The target was transcription factor Pcc1 from Methanomicrobiales. Its site was a stretch of β-sheet and an adjoining turn, where hydrophobic side chains lay among acidic and small polar ones.

Target sequence: MAHQAWFTFCTPTAPLLYRALAPELIDQEGMRSTVDLACVDQTTLVMTIEAEDLAALRAALNMWLRLVNVADEVTEMGLATLESSRAVRS

Starting antibody Fv: VH: QVQLQESGAGLVKPSETLSLTCGVAGGSFRILLDSWIRQPPGKGLEWIGEIYQNGRTNYNPSLKSRVTISVDTSKSQFSLKLSSVTAADTAVYYCARRDLMPGGTVYLLYWGQGTLVTVSS VL: DIQMTQSPSILSASVGDRVTITCRASQSVSSFTAWYQQKPGKAPTLVIYDASDLASGVPSRFSGTESGTEFTLTISSLQPDDFATYYCQQKYSGILTFGQGTKLEIK

In silico complex, binder last:
Amino acid sequence: MAHQAWFTFCTPTAPLLYRALAPELIDQEGMRSTVDLACVDQTTLVMTIEAEDLAALRAALNMWLRLVNVADEVTEMGLATLESSRAVRS
Amino acid sequence: QVQLQESGAGLVKPSETLSLTCGVAGGSFRILLDSWIRQPPGKGLEWIGEIYQNGRTNYNPSLKSRVTISVDTSKSQFSLKLSSVTAADTAVYYCARRDLMPGGTVYLLYWGQGTLVTVSS
Amino acid sequence: DIQMTQSPSILSASVGDRVTITCRASQSVSSFTAWYQQKPGKAPTLVIYDASDLASGVPSRFSGTESGTEFTLTISSLQPDDFATYYCQQKYSGILTFGQGTKLEIK
């Protein structure tokens, strides 16, 4: 039986978040889980995780939610730096 | 290839509920996002709303109070209910599925053939 | 909510012409603009996605561009099969919006 988790991330940086995470999708061979990722609009990123059992699902959740948190921090820092540069000019 | 087919009554009385079902066959994309779109005769396309495989919905704000979209994954079907219809709801109704493009975005790639629903006494 | 204004409403042209259809968004958005072609009695088909990328099987005479709030669809040398109605589309914050359409007619 397959087990599935579904996540919707609502953020103004959804396309940037997708680009930060997409490289991790390539190296999924040998994993007991499958992750799919789609940018469904400019503010919404959807991630699904399917696993063979609950232990595999938990391992994938821990890894991918950590990756999302790191990627989100990096994209947010980039936006804050850009906005600070604009504010200095005014 | 993904194939979609609309079904339901083609004639609905004013003030009643319009009800359509879309059957979906085929496809390998696991992030499933299905939509209803309508087109009044001689007019443009109007998006009604969408539903994810997990039951989450987004609705056109102008229709939101009258719209319910639901999914039955066991039957590979999703449905539209539009309450309190008037003549203004006469249109061709399409179901459609968004699919993954290169680069991770999704767009309405697969469409049903459309079904005319007439609201008339 | 994004308002999409599409122009012209009707465009008359001849085979071989270069034609351009314009869609303007009420605020600056990017990457989620698409163009659809619809022939009478048929469902729409995707032509351009992500503002400028051709959908599978679409001839290279079709192209799309974006600049700020303006998005264009260009057909470089119009063919008989291209006479149809065209719709731009944008999606932002869960809401999908179509332009009102441009009917491309033979002159």
């Amino acid at each position: 039986m397959a087990h599935q988790a579904w996540f919707t991330f609502c953020t103004p940086t959804a396309p940037l978040l997708y680009r930060a995470l997409a490289p991790e999708l390539i190296d999924q061979e040998g994993m007991r889980s499958t992750v799919d990722l789609a940018c469904v609009d400019q503010t919404t990123l959807v991630m699904t995780i399917e696993a063979e059992d609950l232990a595999a699902l938990r391992a994938a959740l821990n890894m991918w939610l950590r990756l999302v948190n790191v990627a989100d921090e990096v994209t947010e820092m980039g936006l804050a730096t850009l906005e600070s540069s604009r504010a200095v000019r005014s | 290839q993904v194939q979609l087919q609309e079904s339901g009554a083609g004639l609905v009385k004013p003030s009643e509920t319009l009800s359509l079902t879309c059957g979906v066959a085929g496809g390998s994309f696991r992030i499933l996002l299905d939509s209803w779109i309508r087109q009044p005769p001689g007019k443009g396309l109007e998006w009604i709303g969408e539903i994810y495989q997990n039951g989450r919905t987004n609705y056109n704000p102008s229709l939101k109070s009258r719209v319910t979209i639901s999914v039955d994954t066991s039957k590979s079907q999703f449905s539209l209910k539009l309450s309190s219809v008037t003549a203004a709801d006469t249109a061709v109704y399409y179901c459609a599925r968004r699919d993954l493009m290169p680069g991770g975005t999704v767009y309405l790639l697969y469409w049903g053939q459309g079904t005319l629903v007439t609201v008339s006494s | 909510d994004i308002q999409m204004t599409q122009s012209p409403s009707i465009l008359s042209a001849s085979v071989g012409d270069r034609v351009t259809i314009t869609c303007r968004a009420s605020q600056s958005v990017s990457s989620f603009t698409a163009w659809y072609q619809q022939k009478p009695g048929k469902a729409p088909t995707l032509v351009i996605y992500d503002a400028s990328d051709l959908a599978s099987g679409v001839p290279s005479r079709f192209s799309g561009t974006e600049s700020g709030t303006e998005f264009t669809l260009t057909i470089s040398s119009l063919q008989p099969d291209d006479f149809a109605t065209y719709y731009c589309q944008q999606k932002y914050s869960g809401i999908l919006t179509f332009g009102q359409g441009t009917k491309l007619e033979i002159k």

Every effect reported here rested on a structure prediction model's score for the interface, so both structures and outcomes were computed rather than measured. Numbering is sequential along each chain. Binder residues carry VH or VL, and residues without a chain label belong to the target.

In the starting model, VH covered the sheet around Trp6, Ala38, Val40 and Val46, while VL met the turn at Asp41, Gln42 and Thr43. Each step was made from the current lead, initially this starting design, and compared with it.

Step 1 combined VH G103W/T105L with VL V29Y/S30D. VH Gly103 and VH Thr105 had grazed Tyr18 and Cys39, respectively, while VL Val29 packed against Gln42 and the VL Ser30 backbone hydrogen-bonded to it. The variant was predicted to bind more weakly. VH Trp103 reached Arg19, but neither new VL residue held Gln42, suggesting that the added contact did not repay the loss at the turn.

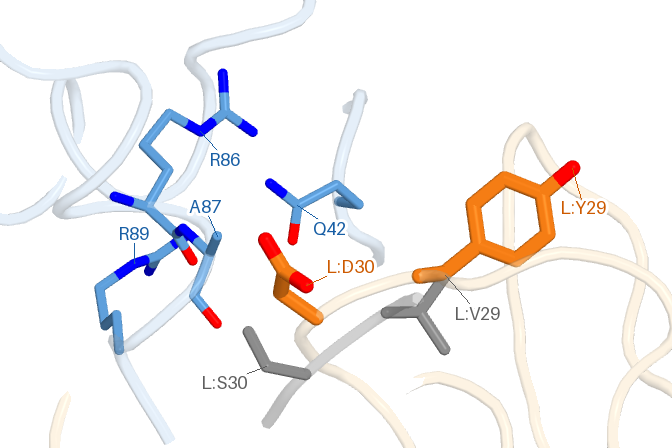
VL V29Y/S30D near Gln42 and Arg86, with old side chains in gray, new ones in orange and target residues in blue. In every panel, a dashed line is a polar contact in that particular model; some don't hold up in repeat predictions, and the text doesn't count them.

Step 2 made VH G104K and VL F32Y/Q90P/Y92W. VH Gly104 had shared a backbone hydrogen bond with Cys39, VL Phe32 and VL Tyr92 both lay against Gln42 and its neighbors, and VL Gln90 had no steady contact. Predicted affinity decreased sharply. The complex could not be modelled reliably, so the damage could not be traced to any one substitution.

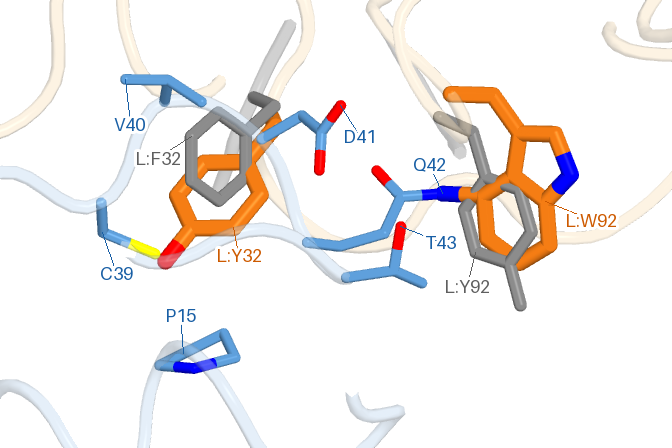
VL F32Y/Y92W beside Cys39, Asp41, Gln42 and Thr43.

In step 3, VH Q53S/G104A shortened a glutamine resting on Trp6 and added a methyl group to the glycine paired with Cys39. This was computed to be unfavorable. Both new residues only brushed their partners. Backbone pairing may have required the close approach or unusual torsions that glycine allows, although the lost Trp6 packing could also have contributed.

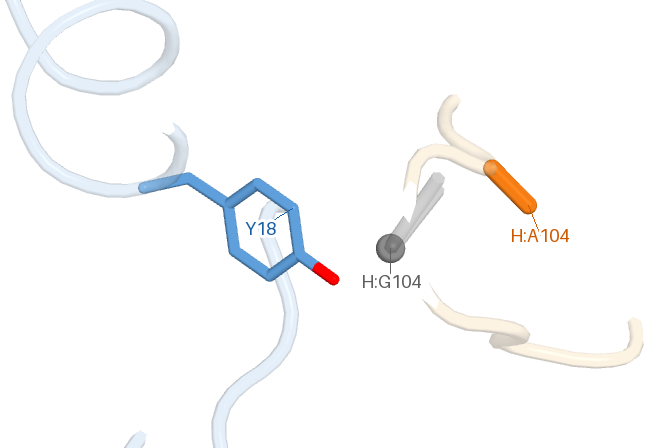
VH G104A with the target's Tyr18.

Step 4 introduced VH N54V/R98D/T105N and VL K91Y. VH Asn54 had touched Trp6, VH Arg98 hydrogen-bonded to the Val40 backbone, VH Thr105 skimmed Cys39, and VL Lys91 lay against Asp41. The set was predicted to be strongly deleterious, and no trustworthy pose emerged. Removing two positive charges and adding a negative one plausibly suited this acidic site poorly.

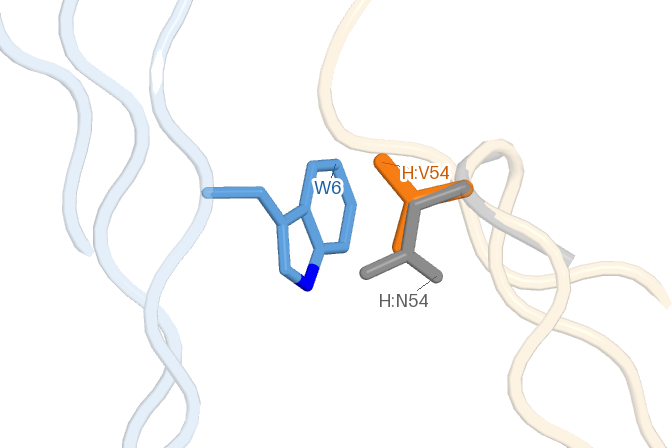
VH N54V beside Trp6, with the variant superimposed on the current lead's pose.

Step 5, VH Y52F/R56I, changed a tyrosine lying on Trp6 and Val46 and an arginine lying on Thr8. Predicted affinity was essentially unchanged, and the pair was not kept. VH Phe52 settled against Val40 and Val46, VH Ile56 had no lasting contact, and VL Lys91 gained a salt bridge to Asp41. Neither the hydroxyl nor the arginine appeared essential.

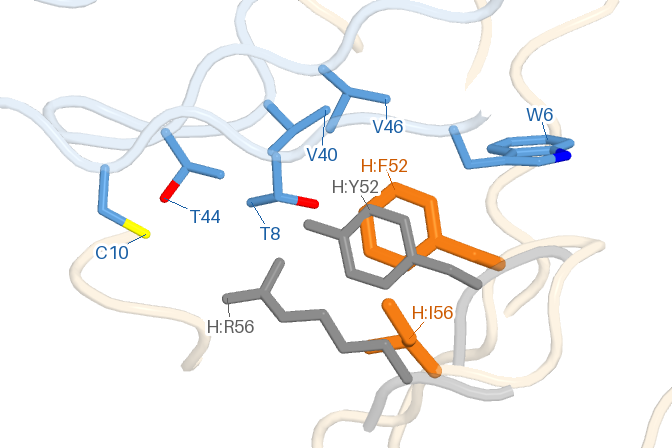
VH Y52F/R56I among Trp6, Thr8, Val40 and Val46.

VH R30H/Q53V followed in step 6. The arginine had contacted Thr34 and formed a salt bridge with Asp36, and the glutamine had rested on Trp6. Together the substitutions were predicted to be neutral. VH His30 hydrogen-bonded to Asp36 and Glu50, and VH Val53 still met Trp6, so each probably did enough of its predecessor's job.

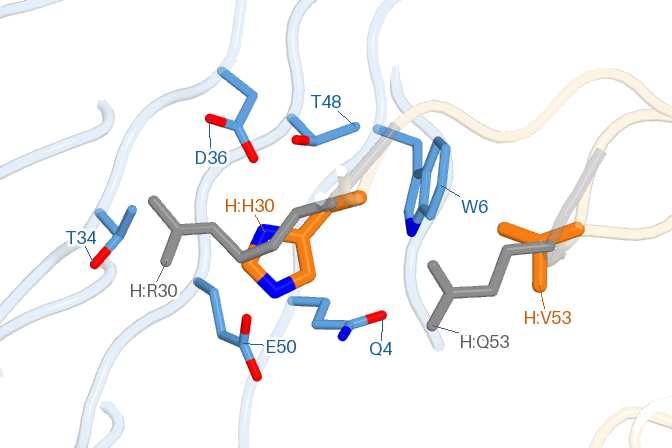
VH R30H/Q53V with Trp6, Thr34, Asp36 and Glu50.

Step 7 joined VH I31Q/T105M to VL V29H/S31N. VH Ile31 had nestled among Trp6, Asp36, Leu37, Ala38 and Val46, and VH Thr105 grazed Cys39. Both VL residues touched Gln42, the serine only lightly. The variant was inferior by the score. VH Gln31 lost hold of the sheet and the VH Arg30 salt bridge disappeared, although VH Met105 packed against Cys39 and Asp41. A polar amide was probably a poor replacement on this largely hydrophobic patch.

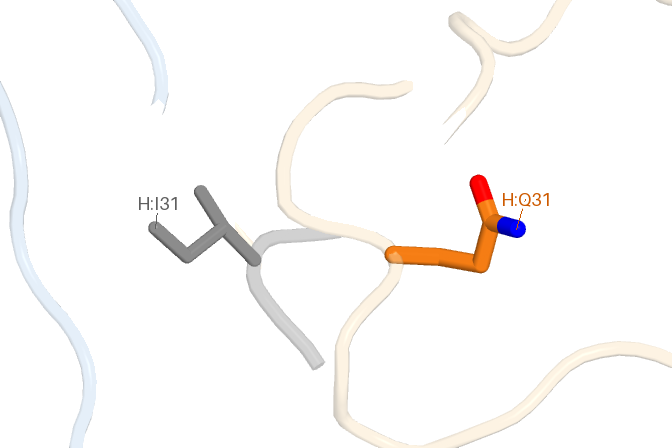
VH I31Q, with the earlier binder superimposed on the new pose.

In step 8, VH F29L/R30I replaced a phenylalanine that just reached Ala38 and the arginine paired with Asp36. Predicted affinity decreased. VH Leu29 made no steady contact, and VH Ile30 scarcely met Asp36. Unlike the histidine tried earlier, isoleucine could offer the carboxylate no side-chain hydrogen bond, a possible explanation that could not be separated from the loss of the phenylalanine.

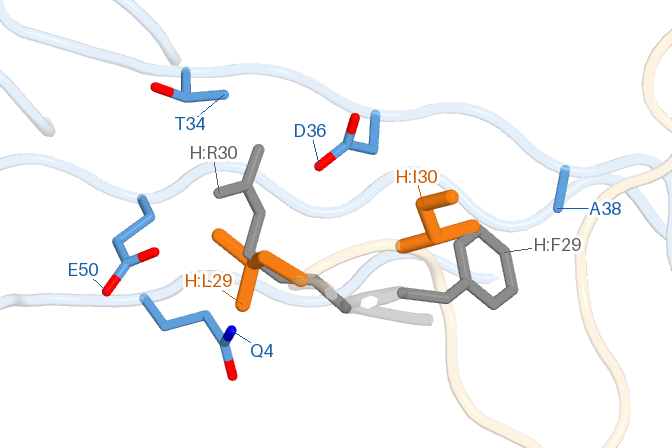
VH F29L/R30I near Thr34, Asp36, Ala38 and Glu50.

Step 9 paired VH Y52I with VL S93N. The tyrosine had covered Trp6 and Val46, whereas the serine only brushed Asp41 and Thr43. By the score, the variant was about level with the current lead. VH Ile52 retained little contact, but VL Asn93 hydrogen-bonded to Thr43 and, through its backbone, to Asp41. Gains at the turn may have offset losses on the sheet.

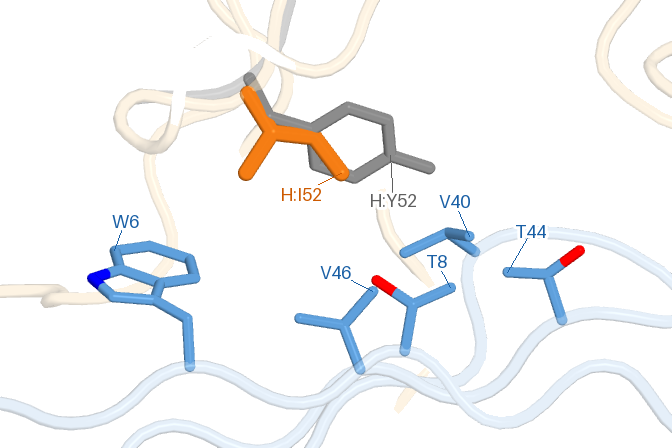
VH Y52I facing Trp6, Val40 and Val46.

Step 10 was VH I31L/Y52Q/N54R/G104K. The first three original residues had all contacted Trp6, the isoleucine and tyrosine also reached Val46, and the glycine paired with Cys39. This combination was predicted to bind far more weakly. With no dependable model of the complex, disruption of both sheet packing and backbone pairing remained only a likely cause.

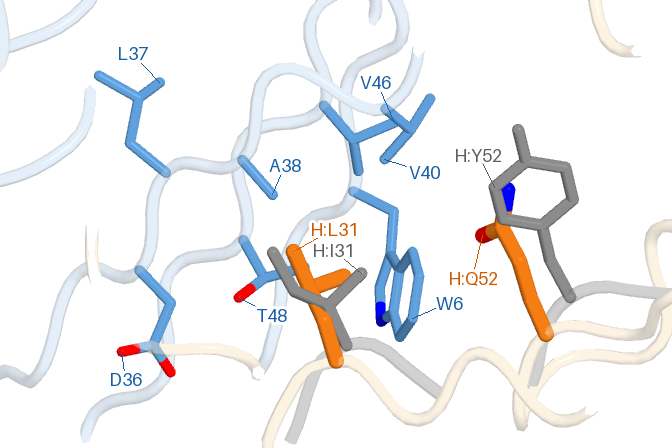
VH I31L/Y52Q over Trp6, Ala38, Val40 and Val46.

For step 11, VL F32N/S93N replaced the ring lying against Cys39, Asp41 and Gln42, along with the serine skimming the turn. The result was predicted to be neutral. VL Asn32 kept only Gln42, and this time VL Asn93 had no persistent contact. The ring therefore seemed dispensable, and the asparagine's hydrogen bonds in step 9 appeared to depend on context.

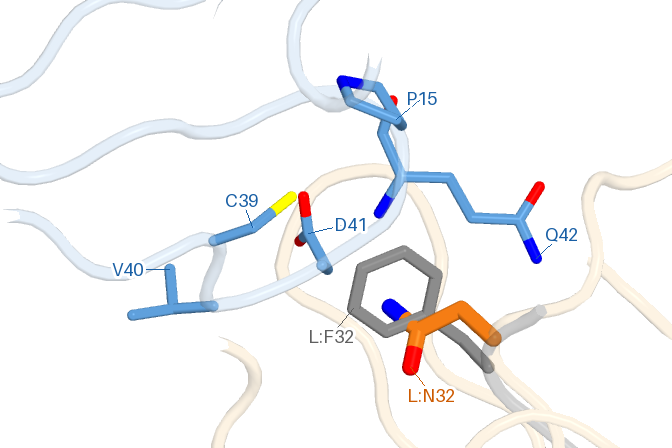
VL F32N beside Cys39, Asp41 and Gln42.

Step 12 brought together VH I31T/G104Y and VL Q90Y/K91Y. VH Ile31 had occupied the patch around Ala38, VH Gly104 bonded to Cys39, VL Lys91 touched Asp41, and VL Gln90 had no regular partner on the target. The set was computed to be highly unfavorable and gave no reliable pose. Reduced hydrophobic packing and crowding by the tyrosines were both possible causes.

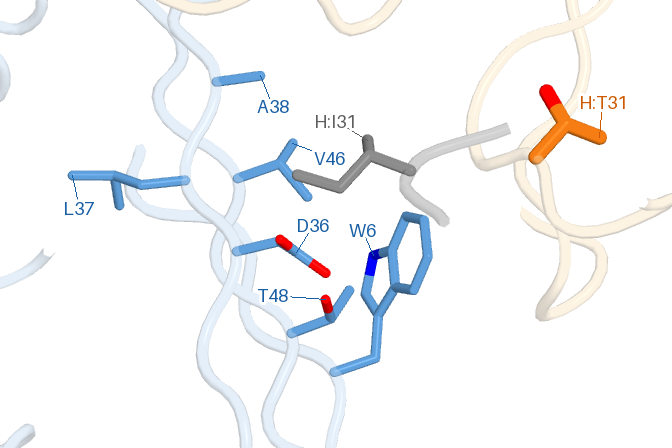
VH I31T near Trp6, Ala38 and Val46, with the variant placed on the current lead's pose.

Step 13 made VH L32Y and VL T33L. The leucine had only grazed Trp6, and the threonine had no steady target contact. The variant was predicted to bind more tightly and became the current lead, carrying both substitutions forward. Neither new residue consistently touched the target, while VH Arg30 left Thr34 and VL Ser30 lost its backbone bond to Gln42. The contacts thus did not explain the gain, though better support of the loops was conceivable.

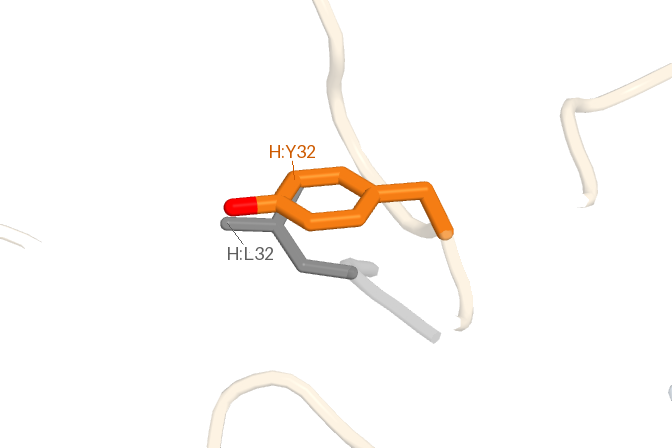
The VH L32Y substitution in close-up.

In step 14, VH L33Y/L100I altered leucines that had packed against Val40 and Ala38, respectively. Predicted affinity decreased steeply, and the binder could not be placed with confidence. These small hydrophobic partners may have left little room for a phenol ring or a differently branched side chain.

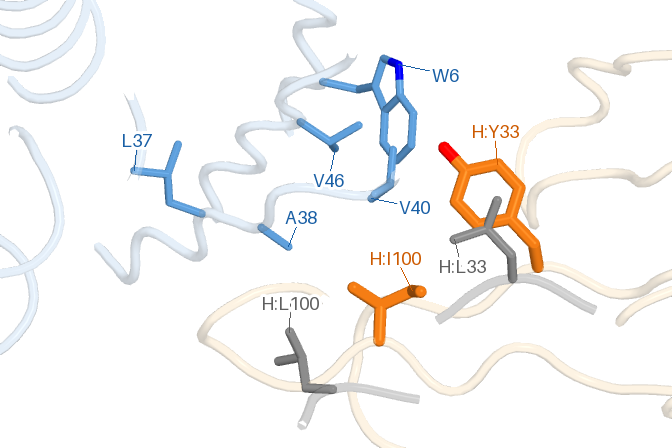
VH L33Y/L100I with Ala38, Val40 and Val46.

Step 15 combined VH R98L/G104L with VL S30Y/K91N. VH Arg98 and VH Gly104 had hydrogen-bonded to the backbone at Val40 and Cys39, respectively, VL Ser30 bonded to Gln42, and VL Lys91 rested on Asp41. The variant was far inferior by the score. There was no credible pose to inspect, but the result again fitted a need for glycine at VH 104.

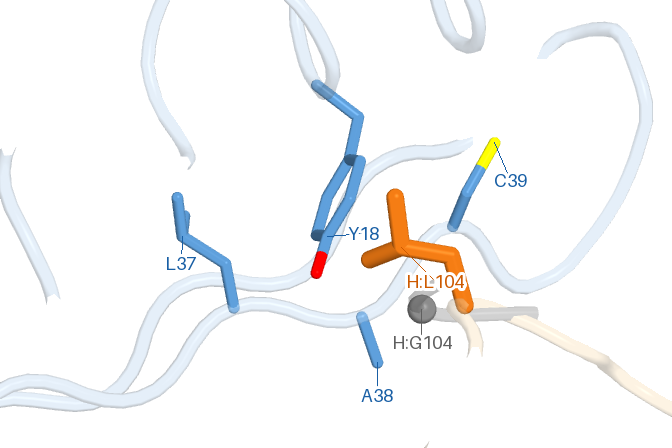
VH G104L near Tyr18, Leu37, Ala38 and Cys39, with the variant overlaid on the current lead's pose.

Step 16 introduced VH R30N/I31V/L33F and VL F32E. VH Arg30 had paired with Asp36, VH Ile31 spanned the sheet from Asp36 to Thr48, VH Leu33 met Val40, and VL Phe32 touched Pro15, Cys39, Asp41 and Gln42. These substitutions were predicted to be severely deleterious, leaving the pose uncertain. Disturbed sheet packing and a new carboxylate near Asp41 could each have contributed.

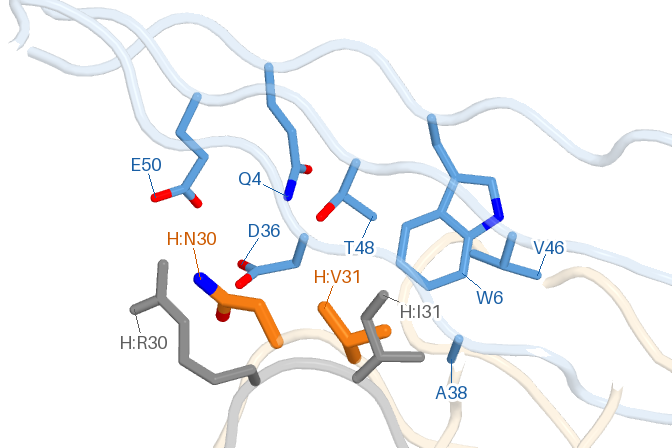
VH R30N/I31V near Asp36, Ala38, Val46 and Thr48, with the variant set on the current lead's pose.

Step 17 made VH R56Q/R98K/V106Y and VL K91S. VH Arg56 had lain on Thr8, VH Arg98 bonded to the Val40 backbone, VH Val106 packed against Val40, and VL Lys91 touched Asp41. Predicted affinity increased, and this variant became the current lead. VH Gln56 hydrogen-bonded to Thr8, and VH Tyr106 covered both Ala38 and Val40, while VH Lys98 and VL Ser91 only brushed the target. VL Tyr92 gained a backbone pairing with Gln42 and VL Ser93 packed against Thr43, whereas VH Arg30 lost Asp36 and VH Tyr52 lost Val40. Broader aromatic packing and a closer fit at the turn probably outweighed those losses, but no substitution could be credited alone.

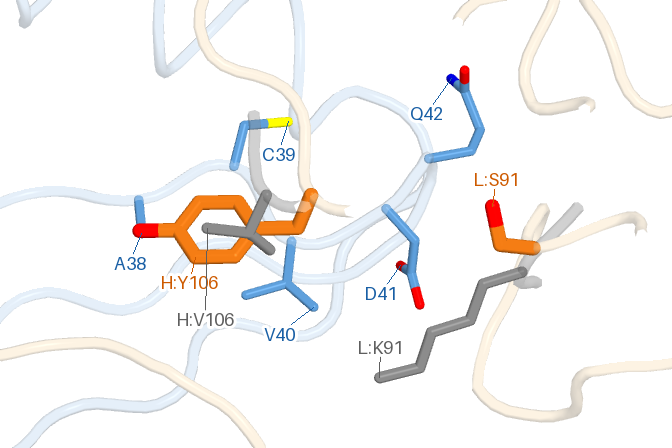
VH V106Y and VL K91S beside Ala38, Val40, Asp41 and Gln42.

The best design overall was that of step 17, carrying VH L32Y/R56Q/R98K/V106Y and VL T33L/K91S. It was predicted to bind far more tightly than the start, and its interface was modelled with moderate confidence.

Final sequence: VH: QVQLQESGAGLVKPSETLSLTCGVAGGSFRIYLDSWIRQPPGKGLEWIGEIYQNGQTNYNPSLKSRVTISVDTSKSQFSLKLSSVTAADTAVYYCARKDLMPGGTYYLLYWGQGTLVTVSS VL: DIQMTQSPSILSASVGDRVTITCRASQSVSSFLAWYQQKPGKAPTLVIYDASDLASGVPSRFSGTESGTEFTLTISSLQPDDFATYYCQQSYSGILTFGQGTKLEIK

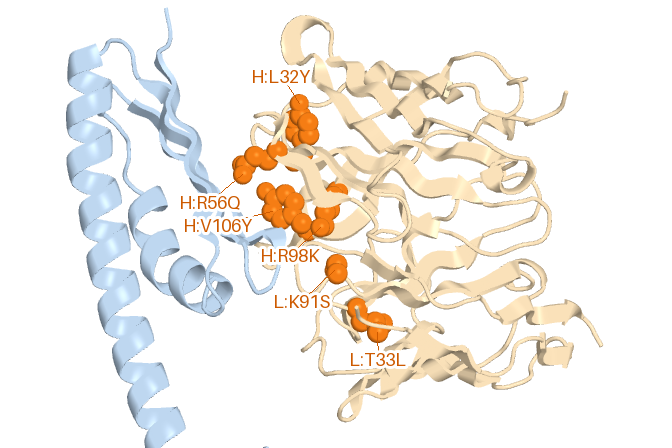
The whole final complex, with the target in pale blue, the binder in pale orange and side chains that differ from the start as orange spheres.

Taken together, the predictions favored hydrophobic cover on the sheet and hydrogen bonds at the turn. On the sheet, this meant aliphatic side chains at VH Ile31, over Ala38 and Val46, and at VH Leu33, against Val40, with the ring of VH Tyr106 across Ala38 and Val40. VH Tyr52, VH Gln53 and VH Asn54 gathered around Trp6, the first two tolerating hydrophobic replacements, and the amide of VH Gln56 suited Thr8. At the turn, the backbones of VL Tyr92 and VL Gly94 held Gln42 and Asp41, the small polar VL Ser93 held Thr43, and VL Phe32 added packing that seemed replaceable. VH Tyr32 and VL Leu33 were favored as a pair despite lacking steady contacts, and a salt bridge to Asp36 was not required.

The predictions argued against a polar residue at VH 31, an aromatic ring at VH 33, new acidic side chains near the turn, and any of the tested replacements for VH Gly104, even though its bond to Cys39 was not among the final contacts. Each of these cautions came from substitutions made in combination, and the most often repeated was to keep that glycine.